Sequence edits in a nanobody designed against a DUF937 domain-containing protein

The target is a DUF937 domain-containing protein from an unclassified Novosphingobium.

Target sequence: MDWLTTLRRSGGINALSRQLGASPADVSAAATALLPALLAGLRQAADTLGEGDAGVQSLVDVLAELGGGQLAADVMGPGPLDTAPGVLLLDRVLGPEVARRAVLVEAERSQGLALELGERVLPALAMLVGGYITARAGGSGAEGSGGLDELGGLRDTLTPDAGDSGADRI

Starting nanobody, numbered sequentially rather than by an antibody scheme: QVQLQESGGGLVQAGGSLRLSCAGSGRITNNFMFAWFRQAPGKEREFVSSIFLSDSSTVYRDSVKGRFTIARDNAANAVYLQMNSLKPEDTAVYYCAAVDLSTREGYWGQGTQVTVSS

Folding the sequences together gives this model.
Amino acid sequence: MDWLTTLRRSGGINALSRQLGASPADVSAAATALLPALLAGLRQAADTLGEGDAGVQSLVDVLAELGGGQLAADVMGPGPLDTAPGVLLLDRVLGPEVARRAVLVEAERSQGLALELGERVLPALAMLVGGYITARAGGSGAEGSGGLDELGGLRDTLTPDAGDSGADRI
Amino acid sequence: QVQLQESGGGLVQAGGSLRLSCAGSGRITNNFMFAWFRQAPGKEREFVSSIFLSDSSTVYRDSVKGRFTIARDNAANAVYLQMNSLKPEDTAVYYCAAVDLSTREGYWGQGTQVTVSS
């Protein structure tokens, strides 16, 4: 699934724009620059926690502990936004402070994302994405077969786009 | 194991200059990024500047751009931060940090105090 399209359609880009006082265009550019590293971090965290769908479920449990769907609801709400839960999420997913900040510095270096804008966007973006993941998984606990399908779908959304795989896997 | 040692901090008048040095030891490869952070009392630590060892490209926080210069010293296996046109708001403990970009493992120095009097 294209995360940027999902965030735009859900009103997430506009919510981030409102909460952070940055234009929707600037927020969209920041999300474009930061989503690859954030999603890779989430996938690595899931892989560390377990194999396949079990790892993804363990990641969902960590996100639920951090606030679950409320993470996204807080971003979408009236504000002011408390991004402390987003920083905690980033600590679990991207690593300690220096590693989190290296992500921002690399985005500035490679894509021109203003460092100060990235510093404001990344924690809030993490809350929005983490809350979305948790909300999508929320119904899986009610039905076993539905839960397995949702975990497989969530795992696919975390898989980095390999770009040109050369051979289409159909 | 990577260890970092800062030096060069001190007291300076506004408008003055200081040069901080960060000596790195251990296995440091071209996959590393070196950075300077600073922390004023009661404030969160903030990024100041970085240099990528792979291509020597640099990044600066806007508030120091044009006043601070980060560079590597190939002969000393060190990184330094030349700080010019210092202002009282630059007063902080300055930390050297390094990140192995392939593993995201990070290392911190102990910090060096910079005080800019008005």

All structures and outcomes described here are computed predictions, and none comes from a binding measurement.

Step 1. V59L, in CDR2, is predicted to impair binding severely. In the parent sequence, here the starting design, Val59 rests against Val105, Glu108 and Arg109 on a target helix. With leucine, the nanobody has no reliable modelled placement. The site may lack room for the longer side chain, and Val59 stays.

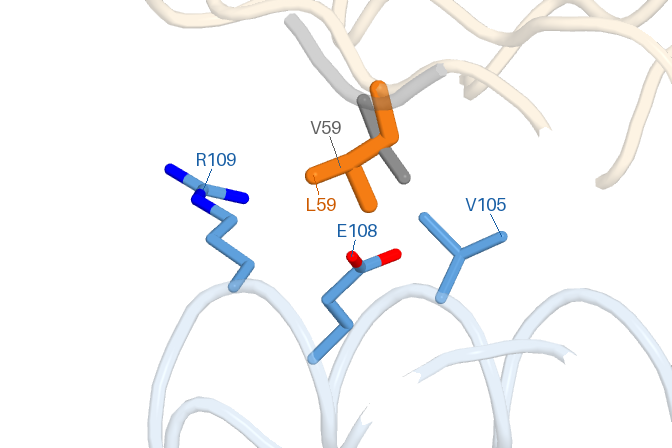
V59L beside target Val105, Glu108 and Arg109, with the old side chain gray, the new one orange and target residues blue. The close-ups each come from a single predicted structure, whose polar contacts are dashed; the discussion ignores those that don't recur across predictions.

Step 2. R104V, in CDR3, ranks far lower than the parent sequence. Binder Arg104 only grazes target Leu94 and Ala99, yet the valine variant yields no dependable complex. Such light contacts do not explain so large a loss, although arginine's reach or charge may matter. The edit is discarded.

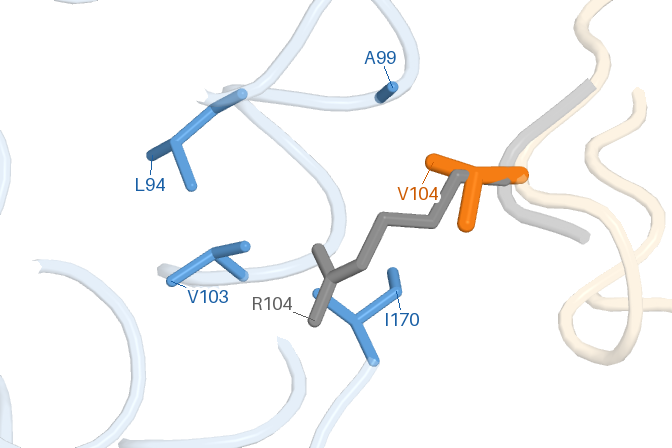
R104V with target Leu94, Ala99, Val103 and Ile170.

Step 3. G106M is expected to reduce affinity sharply and is not kept. Gly106, in CDR3, makes marginal contact with target Val98, and the methionine variant cannot be placed with confidence. A nonpolar side chain may be a poor match for this spot.

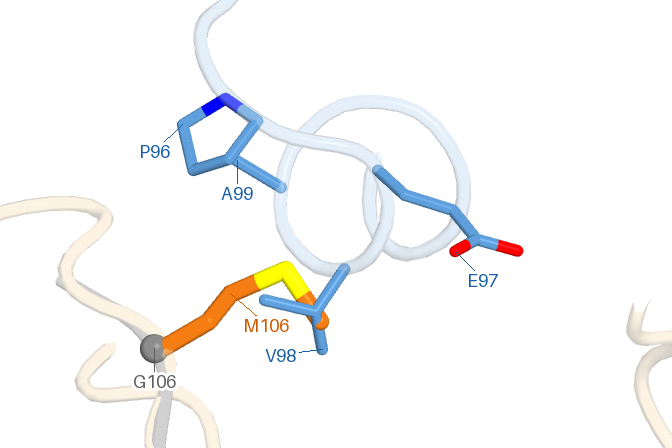
G106M laid onto the earlier design's pose, with target Pro96, Glu97, Val98 and Ala99.

Step 4. Together, the CDR2 edits F52W and S57G are predicted to be deleterious. Trp52 keeps the packing of Phe52 against target Val105 and Arg109 and also reaches Glu106. Glycine, however, lacks the hydroxyl of Ser57, and the hydrogen bond to Arg109 goes. Binder Arg45 also loses its backbone hydrogen bond with target Arg101. The lost bonds may outweigh the larger ring's added contact, and neither edit is retained.

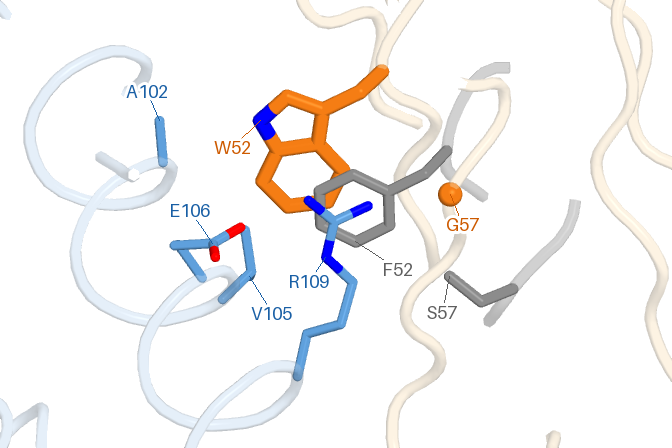
F52W and S57G with target Ala102, Val105, Glu106 and Arg109.

Step 5. The pair F52G and R104I ranks far lower and is dropped. It strips away the ring that lies on target Val105 and Arg109, and again puts a branched hydrocarbon in place of the arginine near target Leu94 and Ala99. No reliable complex results. The outcome resembles step 2, but either edit could be responsible.

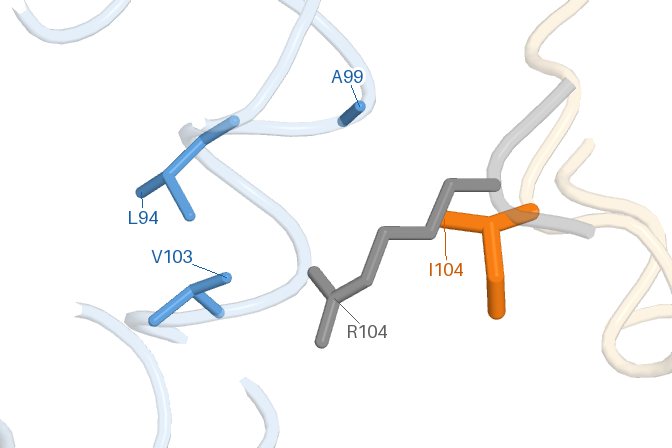
R104I laid onto the earlier design's pose, with target Leu94, Ala99 and Val103.

Step 6. D55E with A97V is predicted to impair binding. In CDR2, Glu55 preserves the salt bridge of Asp55 to target Arg109. In CDR3, Val97 packs against target Val98, which alanine only brushed, and Arg104 settles onto target Ala99. However, binder Met33 leaves target Val105, and the hydrogen bonds from binder Arg45 and Ser57 disappear. The larger side chains may shift the nanobody at a net cost, and the parent sequence stands.

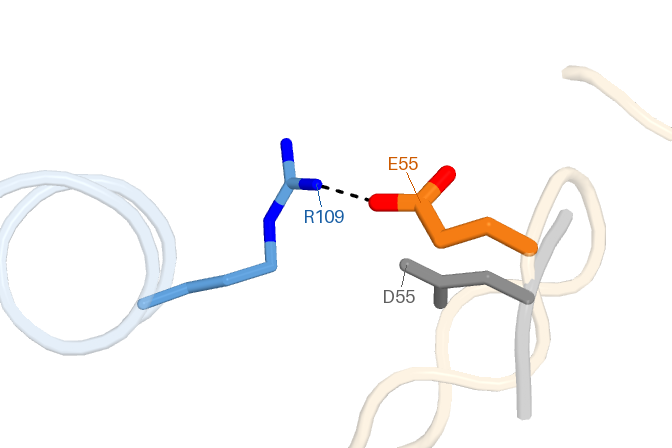
D55E with target Arg109.

Step 7. A large drop in affinity is expected for G106F, which is also set aside. Where glycine lightly touches target Val98, an aromatic ring leaves the nanobody without a credible placement. As with methionine, hydrophobic bulk appears unsuitable here.

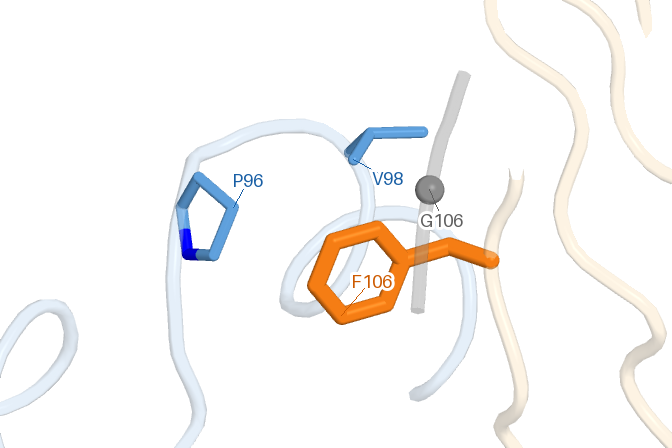
G106F with target Pro96 and Val98.

Step 8. F52V ranks lower, so Phe52 remains. Valine loses the ring's packing on target Val105 and scarcely reaches Arg109. Binder Phe37 and Phe47 gain contacts with target Glu97 and Arg101, respectively, but Val59 leaves target Arg109, Arg61 stops packing on target Glu116, and Arg45 loses its backbone hydrogen bond. The short, branched side chain seems to let the interface rearrange unfavorably.

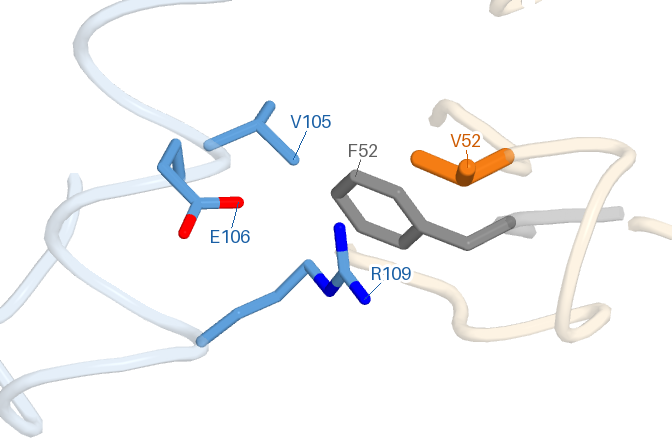
F52V with target Val105, Glu106 and Arg109.

Step 9. A35M combined with F52M is predicted to improve binding and gives the new parent sequence. Ala35, in CDR1, has no consistent target contact, whereas Met35 reaches target Val98, Arg101 and Ala102. Met52 gives up the packing of Phe52 and makes no lasting contact of its own. The hydrogen bonds from binder Arg45 and Ser57 are lost, as is the contact of Val59 with target Arg109, so these are evidently dispensable in this setting. The new packing may compensate, but the two edits cannot be credited separately.

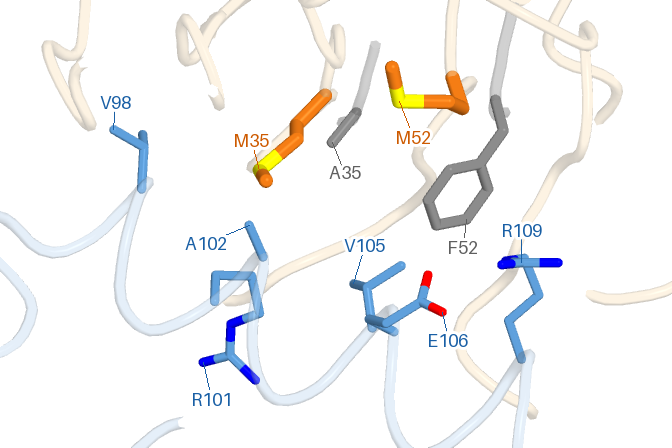
A35M and F52M with target Val98, Arg101, Ala102, Val105, Glu106 and Arg109.

Step 10. V59A is expected to enhance affinity and is carried forward. Alanine packs on target Val105 just as valine does in the parent sequence, while binder Arg104 gains a hydrogen bond to the backbone of target Val93. Taken with step 1, this suggests a tight site, where a smaller residue lets the nanobody seat itself better.

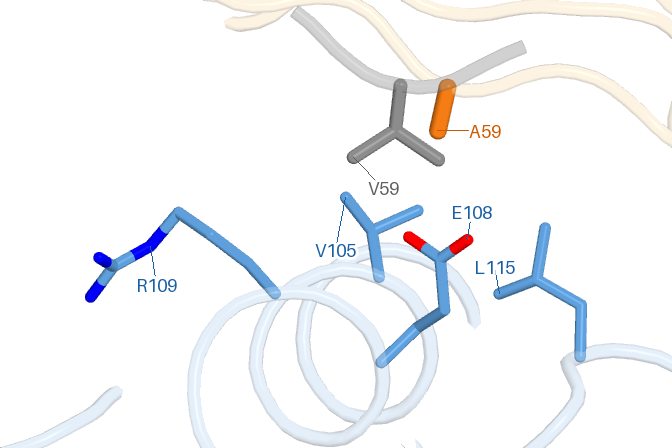
V59A with target Val105, Glu108, Arg109 and Leu115.

Step 11. A59E with G106N is predicted to be strongly deleterious, and both are discarded. Glu59 still contacts target Val105 but brings a negative charge close to target Glu108. Asn106 packs on target Val98, whereas glycine only skims Pro96 and Val98. Binder Arg104 loses its new hydrogen bond, Val99 leaves target Ala99, and Trp108 leaves target Glu97. Charge repulsion is a plausible cause, though the asparagine may contribute.

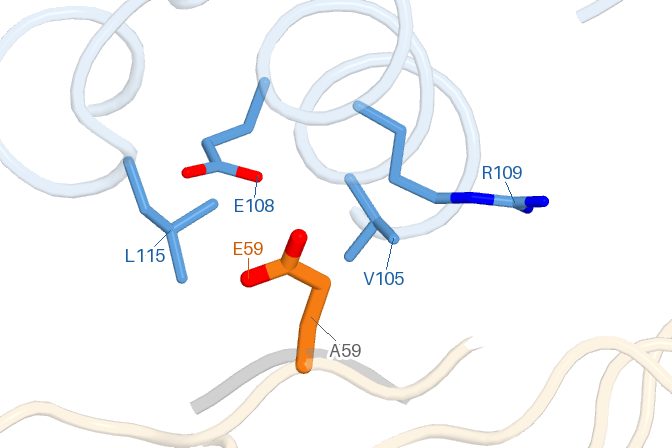
A59E with target Val105, Glu108, Arg109 and Leu115.

Step 12. M35A plus G106Q ranks higher and becomes the parent sequence. Restoring Ala35 removes the methionine's contacts with target Val98, Arg101 and Ala102. Gln106 packs against target Pro96 and Val98 and hydrogen-bonds to the backbone of Glu97 and Val98, where a loop enters a helix. Binder Met33 gains target Arg101 and Ala97 gains target Val98, while Met33 and Phe47 leave target Val105 and Phe37 leaves target Val98. Glutamine may suit this site because it has an amide, unlike methionine or phenylalanine, and more reach than asparagine. Its effect is not isolated from that of M35A.

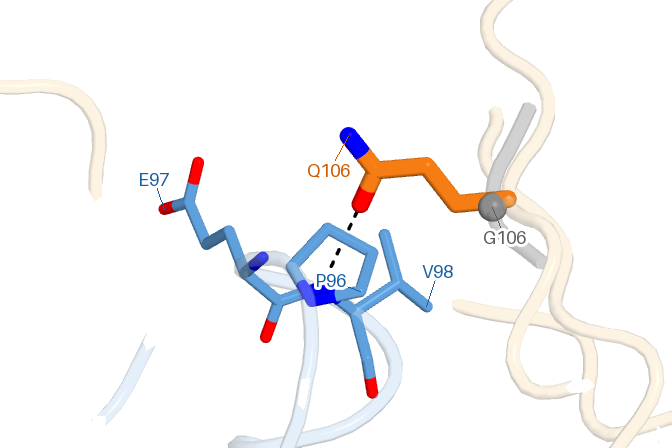
G106Q with target Pro96, Glu97 and Val98.

Step 13. Binding is predicted to be greatly impaired by A59H with A97F. In the parent sequence these alanines lie against target Val105 and Val98, respectively. With rings at both positions, no trustworthy complex emerges. Crowding at either site could account for this, and both alanines stay.

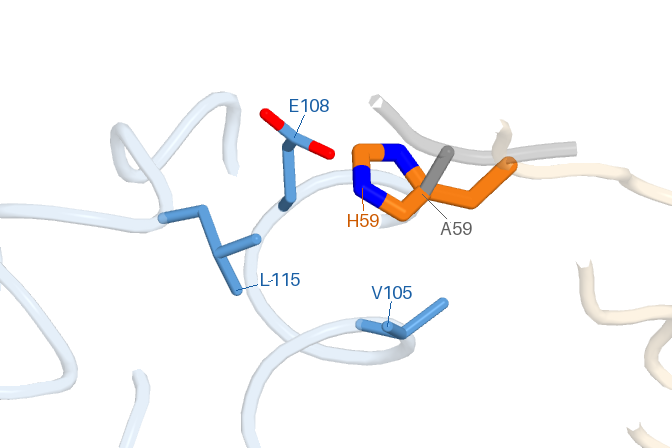
A59H with target Val105, Glu108 and Leu115.

Step 14. S57A with A97M ranks far lower and is not adopted. Binder Ser57 now barely reaches target Arg109, while Ala97 sits against target Val98. The variant has no reliable placement. Enlarging residue 97 is the likelier cause, in keeping with steps 6 and 13, but it is never tested alone.

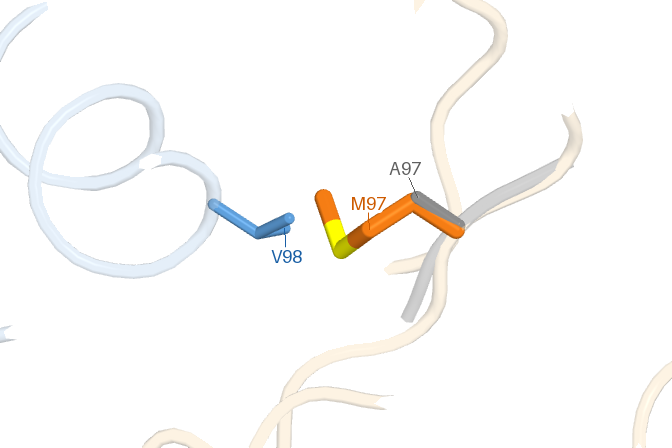
A97M laid onto the earlier design's pose, with target Val98.

Step 15. S57G with A59P is expected to reduce affinity greatly, leaving the parent sequence unchanged. Gly57 loses the serine's faint contact with target Arg109, while Pro59 keeps target Val105 and adds Leu115. These contacts do not explain the drop. A flexible glycine and a rigid proline so close together may distort CDR2.

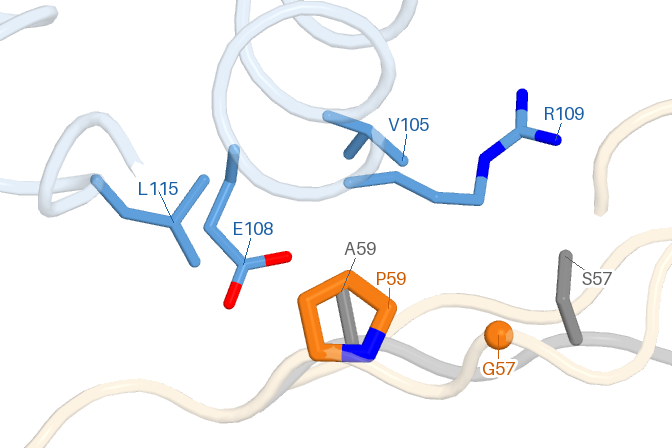
A59P and S57G with target Val105, Glu108, Arg109 and Leu115.

The best design overall comes from step 12. It carries F52M, V59A and G106Q, ranks far higher than the starting nanobody and has a confidently predicted interface.

Final sequence: QVQLQESGGGLVQAGGSLRLSCAGSGRITNNFMFAWFRQAPGKEREFVSSIMLSDSSTAYRDSVKGRFTIARDNAANAVYLQMNSLKPEDTAVYYCAAVDLSTREQYWGQGTQVTVSS

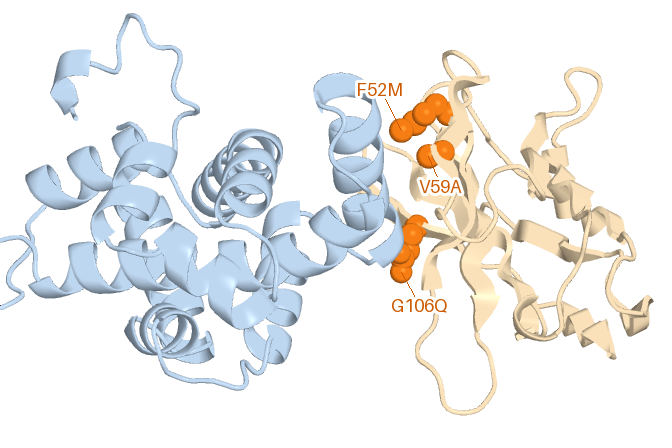
The final complex, with the target pale blue, the nanobody pale orange and side chains that differ from the start as orange spheres.

The predictions favor a binder that covers target Val98 and satisfies the nearby backbone with long polar side chains. Gln106 bonds to the backbone of target Glu97 and Val98, while Arg104 bonds to target Gln44 and the Val93 backbone and packs on Leu94 and Ala99. Binder Met33, Phe37, Phe47, Val99 and Trp108 supply nonpolar packing across target Glu97, Val98, Ala99, Arg101, Ala102 and Leu115. Salt bridges join binder Arg45, Asp55 and Lys65 to target Glu97, Arg109 and Glu108, respectively. Alanine is favored at binder position 59, facing target Val105, and apparently at 97, facing target Val98. Methionine is accepted at 52 without a steady contact, so added contact alone is a poor guide. The predictions argue against hydrophobic replacements at binder positions 104 and 106 and against larger residues at 59 and, less certainly, 97. An acidic side chain near target Glu108 is probably best avoided as well.